# A nanobody against an acidic helix and strand of a bacterial hydrolase

This site on an alpha/beta hydrolase family protein from Corynebacterium oculi presents several kinds of chemistry at once. A helix displays leucine and tryptophan, a neighboring strand offers backbone groups for hydrogen bonding, and aspartates and glutamates lie among them. A binder has to cover the nonpolar surface while leaving the polar groups either paired or in contact with water. All structures and outcomes here are computed rather than measured, and real binding may differ.

Target sequence: MKALGQDVIAQVEALGGSVHLIGHDYGAQMGYEALNVSPHSFKTATFLAVCHPNIIAQNMKRHPLDAWKLRHVFYFSAGTLAEKRVPANNFAYIDTLWKRWSPQLELPEGYLDRVKAMYRDSWPSPVAQYRNMDLTPLTGKFTVPTLQILGAHDGTTSEHTAEGNADLFAGEYSEVTLDNGAHFTHLDAPDEVADLIVNWLRR

Starting nanobody: EVQLVESGGGLVQAGGSLGLSCSASGLDLKKSSTGWYRQAPGKQREFVARIYNIDLPNYADTVKGRFTISRDNAKNTVYLQMNSLKPEDTAVYYCSSYPPGKPPYWGQGTLVTVSS

Predicted structure:
Amino acid sequence: MKALGQDVIAQVEALGGSVHLIGHDYGAQMGYEALNVSPHSFKTATFLAVCHPNIIAQNMKRHPLDAWKLRHVFYFSAGTLAEKRVPANNFAYIDTLWKRWSPQLELPEGYLDRVKAMYRDSWPSPVAQYRNMDLTPLTGKFTVPTLQILGAHDGTTSEHTAEGNADLFAGEYSEVTLDNGAHFTHLDAPDEVADLIVNWLRR
Amino acid sequence: EVQLVESGGGLVQAGGSLGLSCSASGLDLKKSSTGWYRQAPGKQREFVARIYNIDLPNYADTVKGRFTISRDNAKNTVYLQMNSLKPEDTAVYYCSSYPPGKPPYWGQGTLVTVSS
């Protein structure tokens, strides 16, 4: 995770200054790392579906059901087993995960075929990255204005998963749960997510 | 504990107006996303309107332009002003609130009947 956070920071530098950060799922975790290491690189942050990894880990210890909902993380981090099995049957497991994580999501024809093609072209990186999830330790609270968007029906989380995330912030922090959204919040409720982000950027 | 109490339901003629209130105790509505859902007899509960804790209102397409949601932080109350009411708006209206990091809370509901 540390190296991926540095890549985000390097991209901000290449763009010539500070930016608005938006991250989804694993991109949210990369974003939290970048936000911790280089807060001046960002004017605001918006994180979709996934809260801070320390909060997720904390709540998995308190609530064993949370660990079950995140069982794919343990599967992907356990050696090379996922690298060998996930491609089977034309990445059929990806169909299973997307239905589990966003159970009401209706996708345009061919959408998952394009996702699978991207996985095929970059394989095994999409699962291998789960074996390097170390973060830079937090030495203080976040000061960058941050919007956390969660999906009420997200198959990867429970009602407890995000408990305590607000305590990580000294700066402006808002947490919104979409009752019509799940894990792929920006696909489940695209107009609503866009409105929330645009409203946040104009603050 | 946490309670959401709806009020303001009743009988109104089509084309009329009605205001609903949702008062909270044990929960700060300024810090929650709070809204209204409705359920007509024999139908599934459906979203009507919500106000996010960042003060952004959001409406179902069926009520846009007719209904207005607002929050009074001093009274810890969310309001739904319903104008240009139609018989199709007849339902039990439920208040629901999503506080950060916790499950949603629901009220007991208030009946709105719109006669033709």

Numbering is sequential along each chain and follows no antibody scheme. In the starting model, the nanobody's CDR2 lays Y52, I54 and L56 against the target helix around L196. Binder R50 forms salt bridges with target D179 and E192, and framework Y37 also hydrogen bonds to D179. Binder N53 and the CDR3 residues Y98, P100 and G101 meet the target strand at E175 and T177. Each variant is compared with the incumbent, the best design so far.

## The CDR2 and CDR3 contacts

The swap L56->N is predicted to be strongly deleterious. Binder L56 rests against target D195, L196 and N199, and with asparagine there the nanobody cannot be placed reliably. The two side chains are similar in size, so the likely problem is polarity: an amide is costly to remove from water and makes a poor cover for target L196.

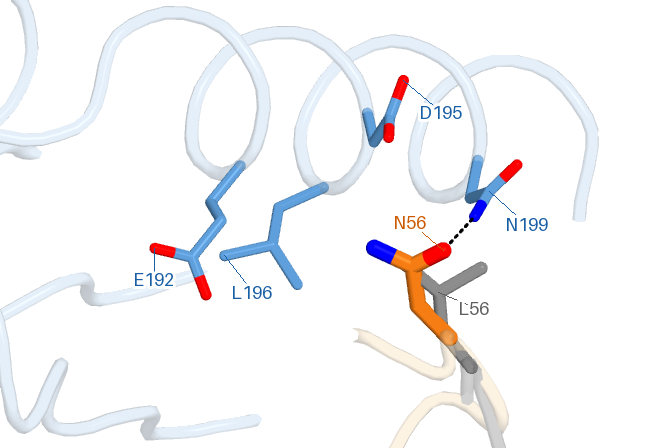
The swap L56->N, with the old side chain in gray, the new one in orange, and target E192, D195, L196 and N199 in blue. In every panel, a dashed line is a polar contact in that particular model; a bond that most other predictions lack is treated as absent in the text.

In CDR3, P100->N is predicted to be neutral. The proline lies against target E175, whereas the asparagine only grazes E175 and T177. Elsewhere, binder Y98 gains contact with target A152, and the backbone of binder G101 gains a hydrogen bond to target T177. These gains may offset the lost packing. The starting design remains the incumbent.

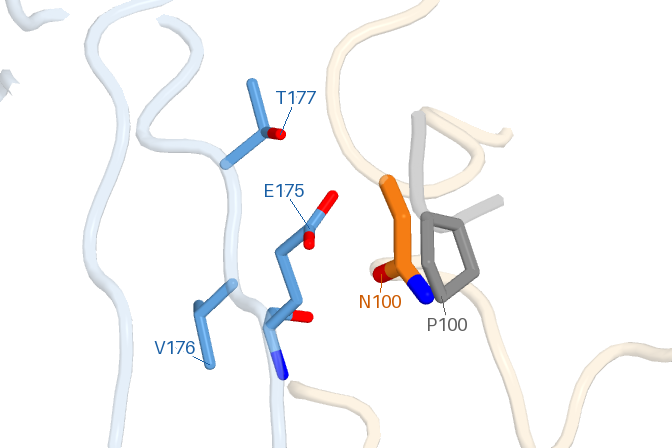
The swap P100->N beside target E175, V176 and T177.

The variant I54->L + L56->T is far inferior by the score. In the incumbent, binder I54 touches target L196, N199 and W200, with binder L56 covering the adjoining helix surface. The variant has no dependable placement. Threonine is shorter and more polar than leucine, so it may fail for the same reason as asparagine, but the altered branching at position 54 could also contribute.

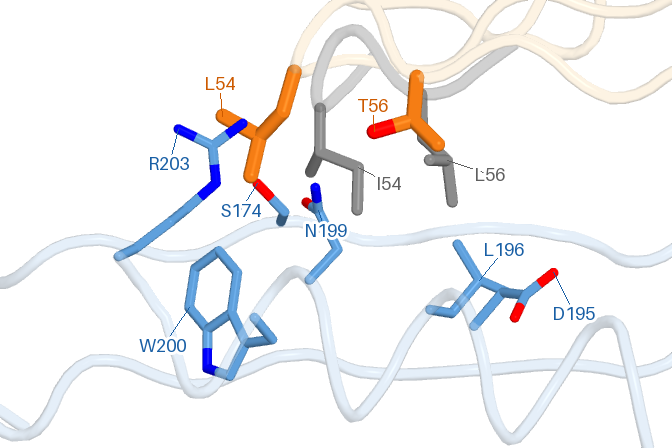
The variant I54->L + L56->T laid onto the earlier design's pose, with target S174, D195, L196, N199, W200 and R203.

## Around target T177 and D179

Together, S33->N + Y98->R are expected to enhance affinity. Binder S33 only brushes target V176, and the asparagine extends this light contact to E175 and T177. At binder position 98, tyrosine lies against target T177 and D179, while arginine keeps the T177 contact and forms a salt bridge with D179. A positive charge suits this acidic spot, but neither swap is tested alone, so the credit belongs to the pair. Both are carried forward in the new incumbent.

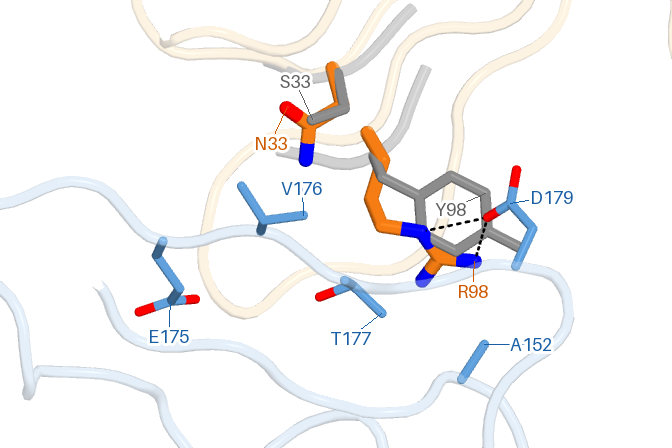
The swaps S33->N + Y98->R with target A152, E175, V176, T177 and D179.

For N33->Y + R50->N, the prediction is strongly deleterious. The incumbent's R50 pairs with target D179 and E192, and its N33 sits lightly against the strand. After the swaps, the model finds no convincing arrangement of the complex. A short, neutral asparagine cannot replace those salt bridges, and tyrosine may crowd the strand. Either could account for the result.

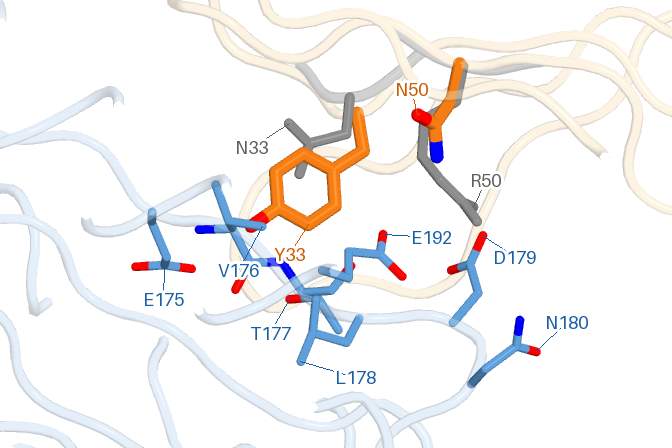
The variant N33->Y + R50->N overlaid on the earlier design's pose, near target E175 through N180 and E192.

At the same positions, N33->F + R50->E is expected to reduce affinity sharply. Again no reliable complex emerges. Glutamate would put a negative charge where binder R50 meets the target's D179 and E192, making repulsion plausible. Both variants that remove R50 also put a ring at position 33, however, so the importance of the arginine remains an inference.

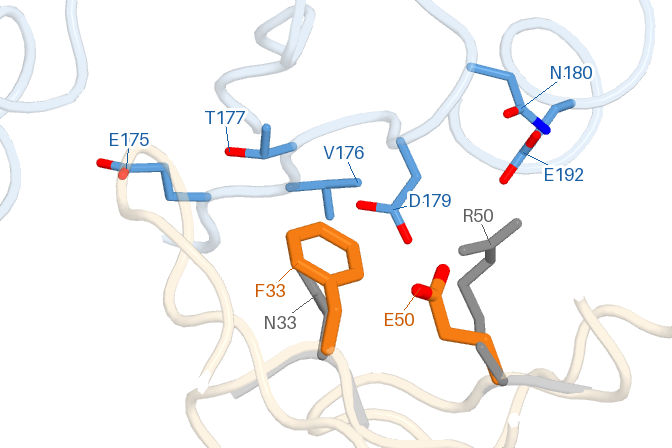
The variant N33->F + R50->E laid onto the earlier design's pose, with target E175, V176, T177, D179, N180 and E192.

## Across the helix and strand

The variant L56->Y is inferior to the incumbent by the score. Here the leucine touches target D195 and L196. Tyrosine keeps both contacts, reaches N199 and hydrogen bonds to D195, while binder I54 loses its own contact with target N199. The ring may compete with its neighbor for the helix surface, and the added hydrogen bond is evidently not enough to make the swap worthwhile.

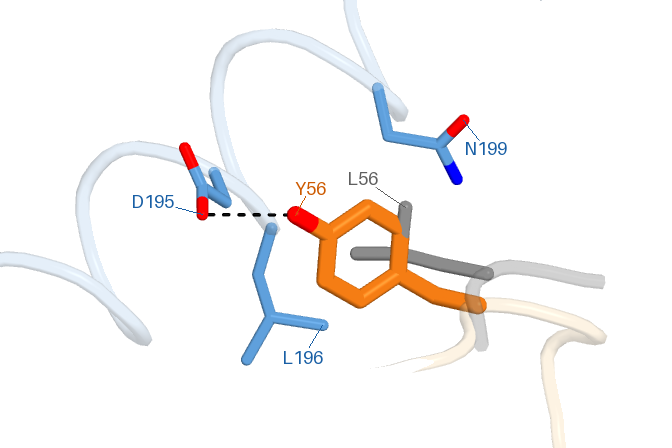
The swap L56->Y against target D195, L196 and N199.

With N53->P, predicted affinity is essentially unchanged. Binder N53 hydrogen bonds to the backbone of target E175, whereas proline only skims S174, E175 and V176. That bond may contribute little, or proline may compensate by stiffening the loop. The incumbent keeps N53.

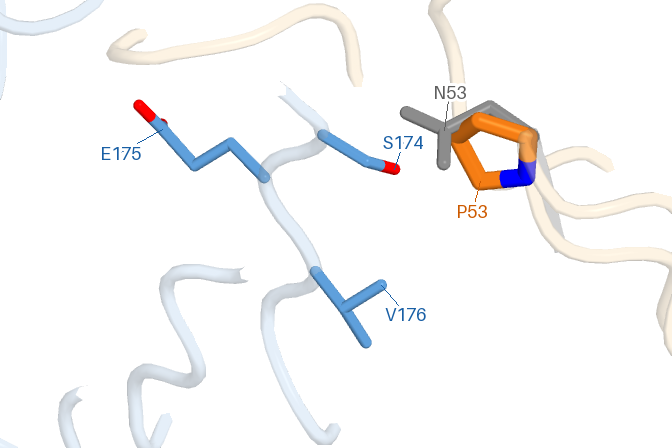
The swap N53->P next to target S174, E175 and V176.

The pair N53->L + P100->K is predicted to be highly deleterious. Both original residues meet target E175, N53 through a hydrogen bond and P100 through packing, and the variant cannot be docked with any certainty. Each position has already tolerated a different replacement, so losing those contacts one at a time seems harmless. The new side chains may fit poorly, or the two changes may compound.

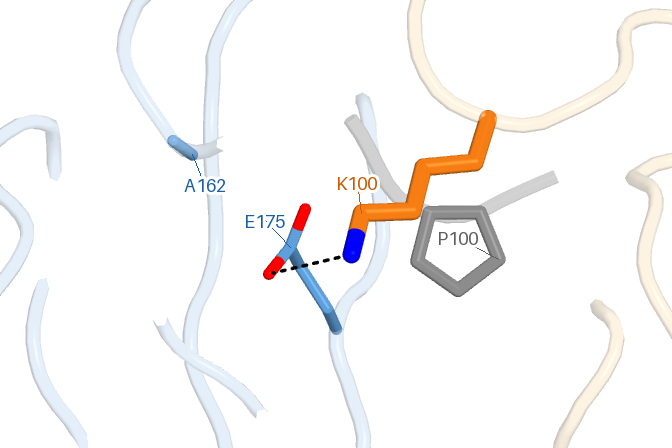
The P100->K swap with target A162 and E175.

By the score, R98->H is level with the incumbent. Histidine stays against target T177 but gives up the salt bridge to D179, and binder N53 shifts its hydrogen bond from the target's E175 backbone to S174. The salt bridge therefore looks dispensable, which cautions against crediting it for the earlier gain from S33->N + Y98->R. The incumbent retains R98.

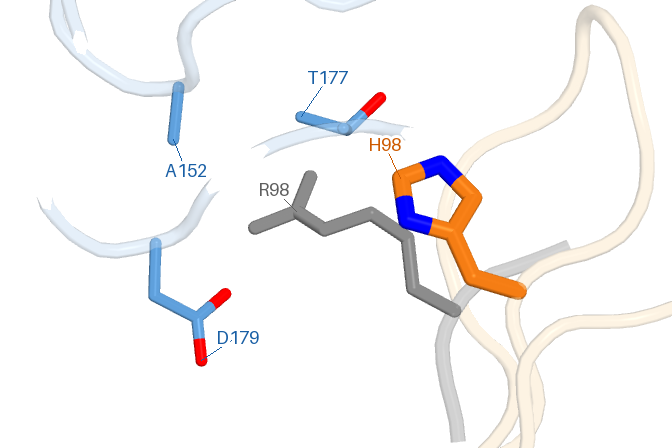
The swap R98->H among target A152, T177 and D179.

A large reduction in affinity is expected from L56->K + P103->A. In the incumbent, L56 contacts target D195 and L196, and P103 rests on target E159. The variant's position on the target is uncertain. Although lysine could in principle pair with D195, the outcome is consistent with position 56 needing a largely nonpolar side chain. Removing the CDR3 proline may matter as well.

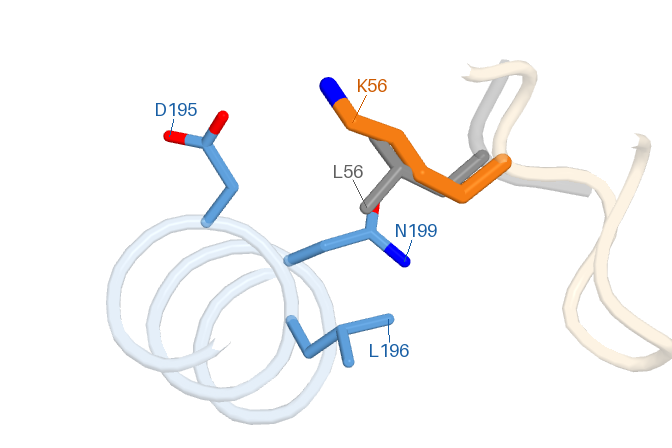
The L56->K swap with target D195, L196 and N199.

The variant N33->P + Y52->R is also much inferior by the score. Binder Y52 spans strand and helix, touching target V176, E192 and L196 and hydrogen bonding to E192, while binder N33 makes only glancing contact with the strand. No trustworthy pose remains after the swaps. Arginine may be a poor substitute for a flat ring between valine and leucine, and proline may distort CDR1, but the two effects cannot be separated.

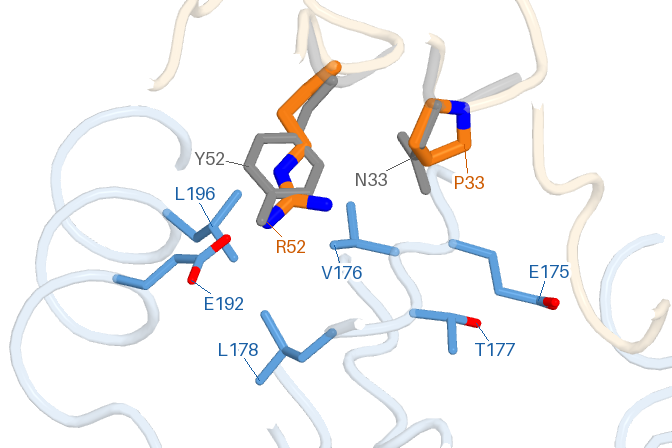
The variant N33->P + Y52->R overlaid on the earlier design's pose, with target E175 through L178, E192 and L196.

## The surfaces near target W200 and E175

The swap I54->F is expected to enhance affinity greatly. Isoleucine touches target L196, N199 and W200, whereas phenylalanine lies against S174 and W200, linking the strand to the helix. Its neighbors adjust. Binder N53 trades its bond to the target's E175 backbone for hydrogen bonds to the Y173 backbone and to S174, against which it also packs. Binder L56 loses contact with target D195 and L196.

An aromatic ring beside tryptophan and a closer fit along the strand are both plausible sources of the gain, and both follow from this single swap. The variant becomes the incumbent.

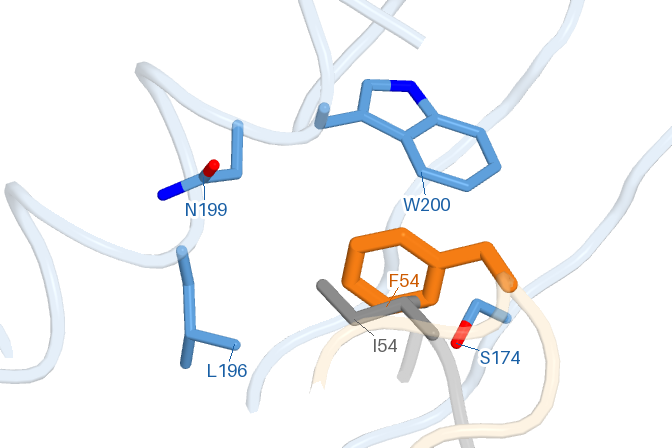
The swap I54->F with target S174, L196, N199 and W200.

In CDR3, G101->N is predicted to be strongly deleterious. The glycine's backbone hydrogen bonds to target E175. With asparagine, that bond moves to T177, and the residue touches target L150, E159 and A162 and bonds to the backbones of S158 and E159.

The change spreads across the interface. Binder N33 switches its hydrogen bond from the backbone of target E175 to that of T177, and binder N53 loses its Y173 bond and its packing against S174. Binder Y52 and L56 gain contact with target E192 and D195, respectively. Making room for a side chain seems to shift the nanobody along the strand, at a cost the new contacts do not repay.

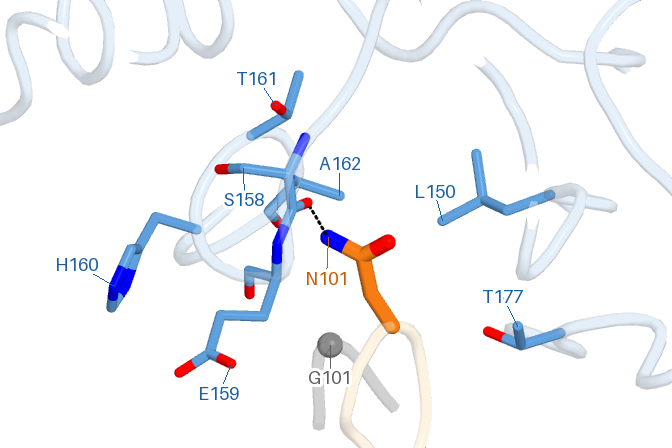
The swap G101->N, with the old binder laid onto the new pose, near target L150, S158 through A162, and T177.

Tried now alongside F54, L56->Y is superior by the score. In this incumbent the leucine touches only target N199. Tyrosine covers both L196 and N199, and binder F54 gains contact with target N199 and R203. The same swap is deleterious in the prediction with I54, where leucine already reaches L196 and the ring costs its neighbor a contact. With F54, it appears to fill space that leucine has vacated. Y56 is carried forward.

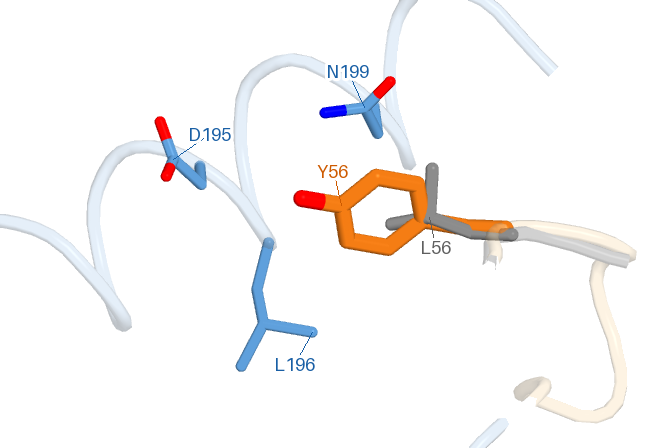
The swap L56->Y beside target D195, L196 and N199.

The swap G101->E is expected to reduce affinity substantially. The backbone bond to target E175 survives, and the glutamate reaches target E163, G164 and A166, hydrogen bonding to the backbones of the latter two. It also brings its negative charge close to target D167, and binder F54 loses contact with target R203. Repulsion may add to the penalty, but neutral asparagine fares badly too, so the shared cause is more likely the loss of glycine's small size or backbone freedom.

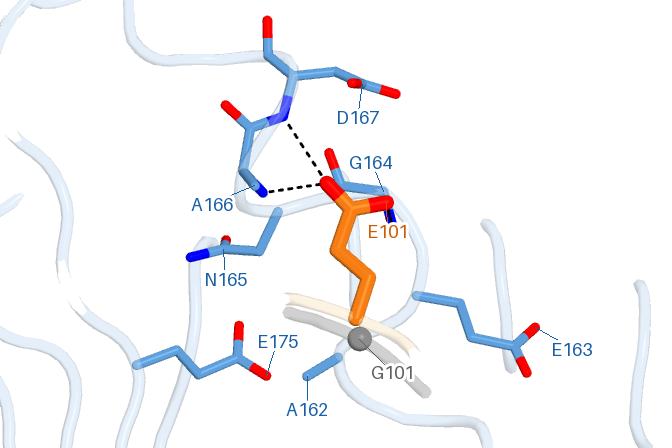
The swap G101->E with target A162 through D167 and E175.

## The whole interface

The best design overall carries S33->N + I54->F + L56->Y + Y98->R. It is far superior to the start by the score, and its interface is predicted with confidence.

Final nanobody: EVQLVESGGGLVQAGGSLGLSCSASGLDLKKSNTGWYRQAPGKQREFVARIYNFDYPNYADTVKGRFTISRDNAKNTVYLQMNSLKPEDTAVYYCSSRPPGKPPYWGQGTLVTVSS

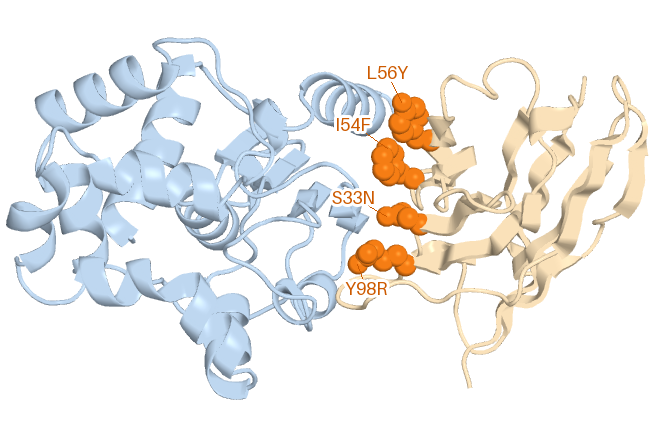
The whole final complex, with the target in pale blue, the binder in pale orange, and the side chains that differ from the start as orange spheres.

On the target's nonpolar patch, the predictions favor a cluster of aromatic residues from CDR2: Y52 over target V176 and L196, F54 against S174 and W200, and Y56 on L196 and N199. The evidence is strongest for F54. Position 56 favors a substantial nonpolar surface matched to its neighbor, leucine beside I54 and tyrosine beside F54.

Along the strand, the favored design uses small polar side chains, with binder N33 and N53 bonding to the target backbone, although position 53 also tolerates proline when tested beside I54. Binder Y37 and R50 engage target D179, and R50 seems worth keeping even though it is never changed alone. Position 98 accepts arginine or histidine against target T177, and R98 makes no salt bridge in the final model.

The predictions argue against small polar residues at binder position 56 and against replacing G101. Less certainly, because the swaps come in pairs, they disfavor rings at position 33 and positive charges at positions 52, 56 and 100, despite the acidic surroundings. They favor covering the helix while preserving the fit along the strand, and extra hydrogen bonds bring no expected gain in affinity when they disturb that arrangement.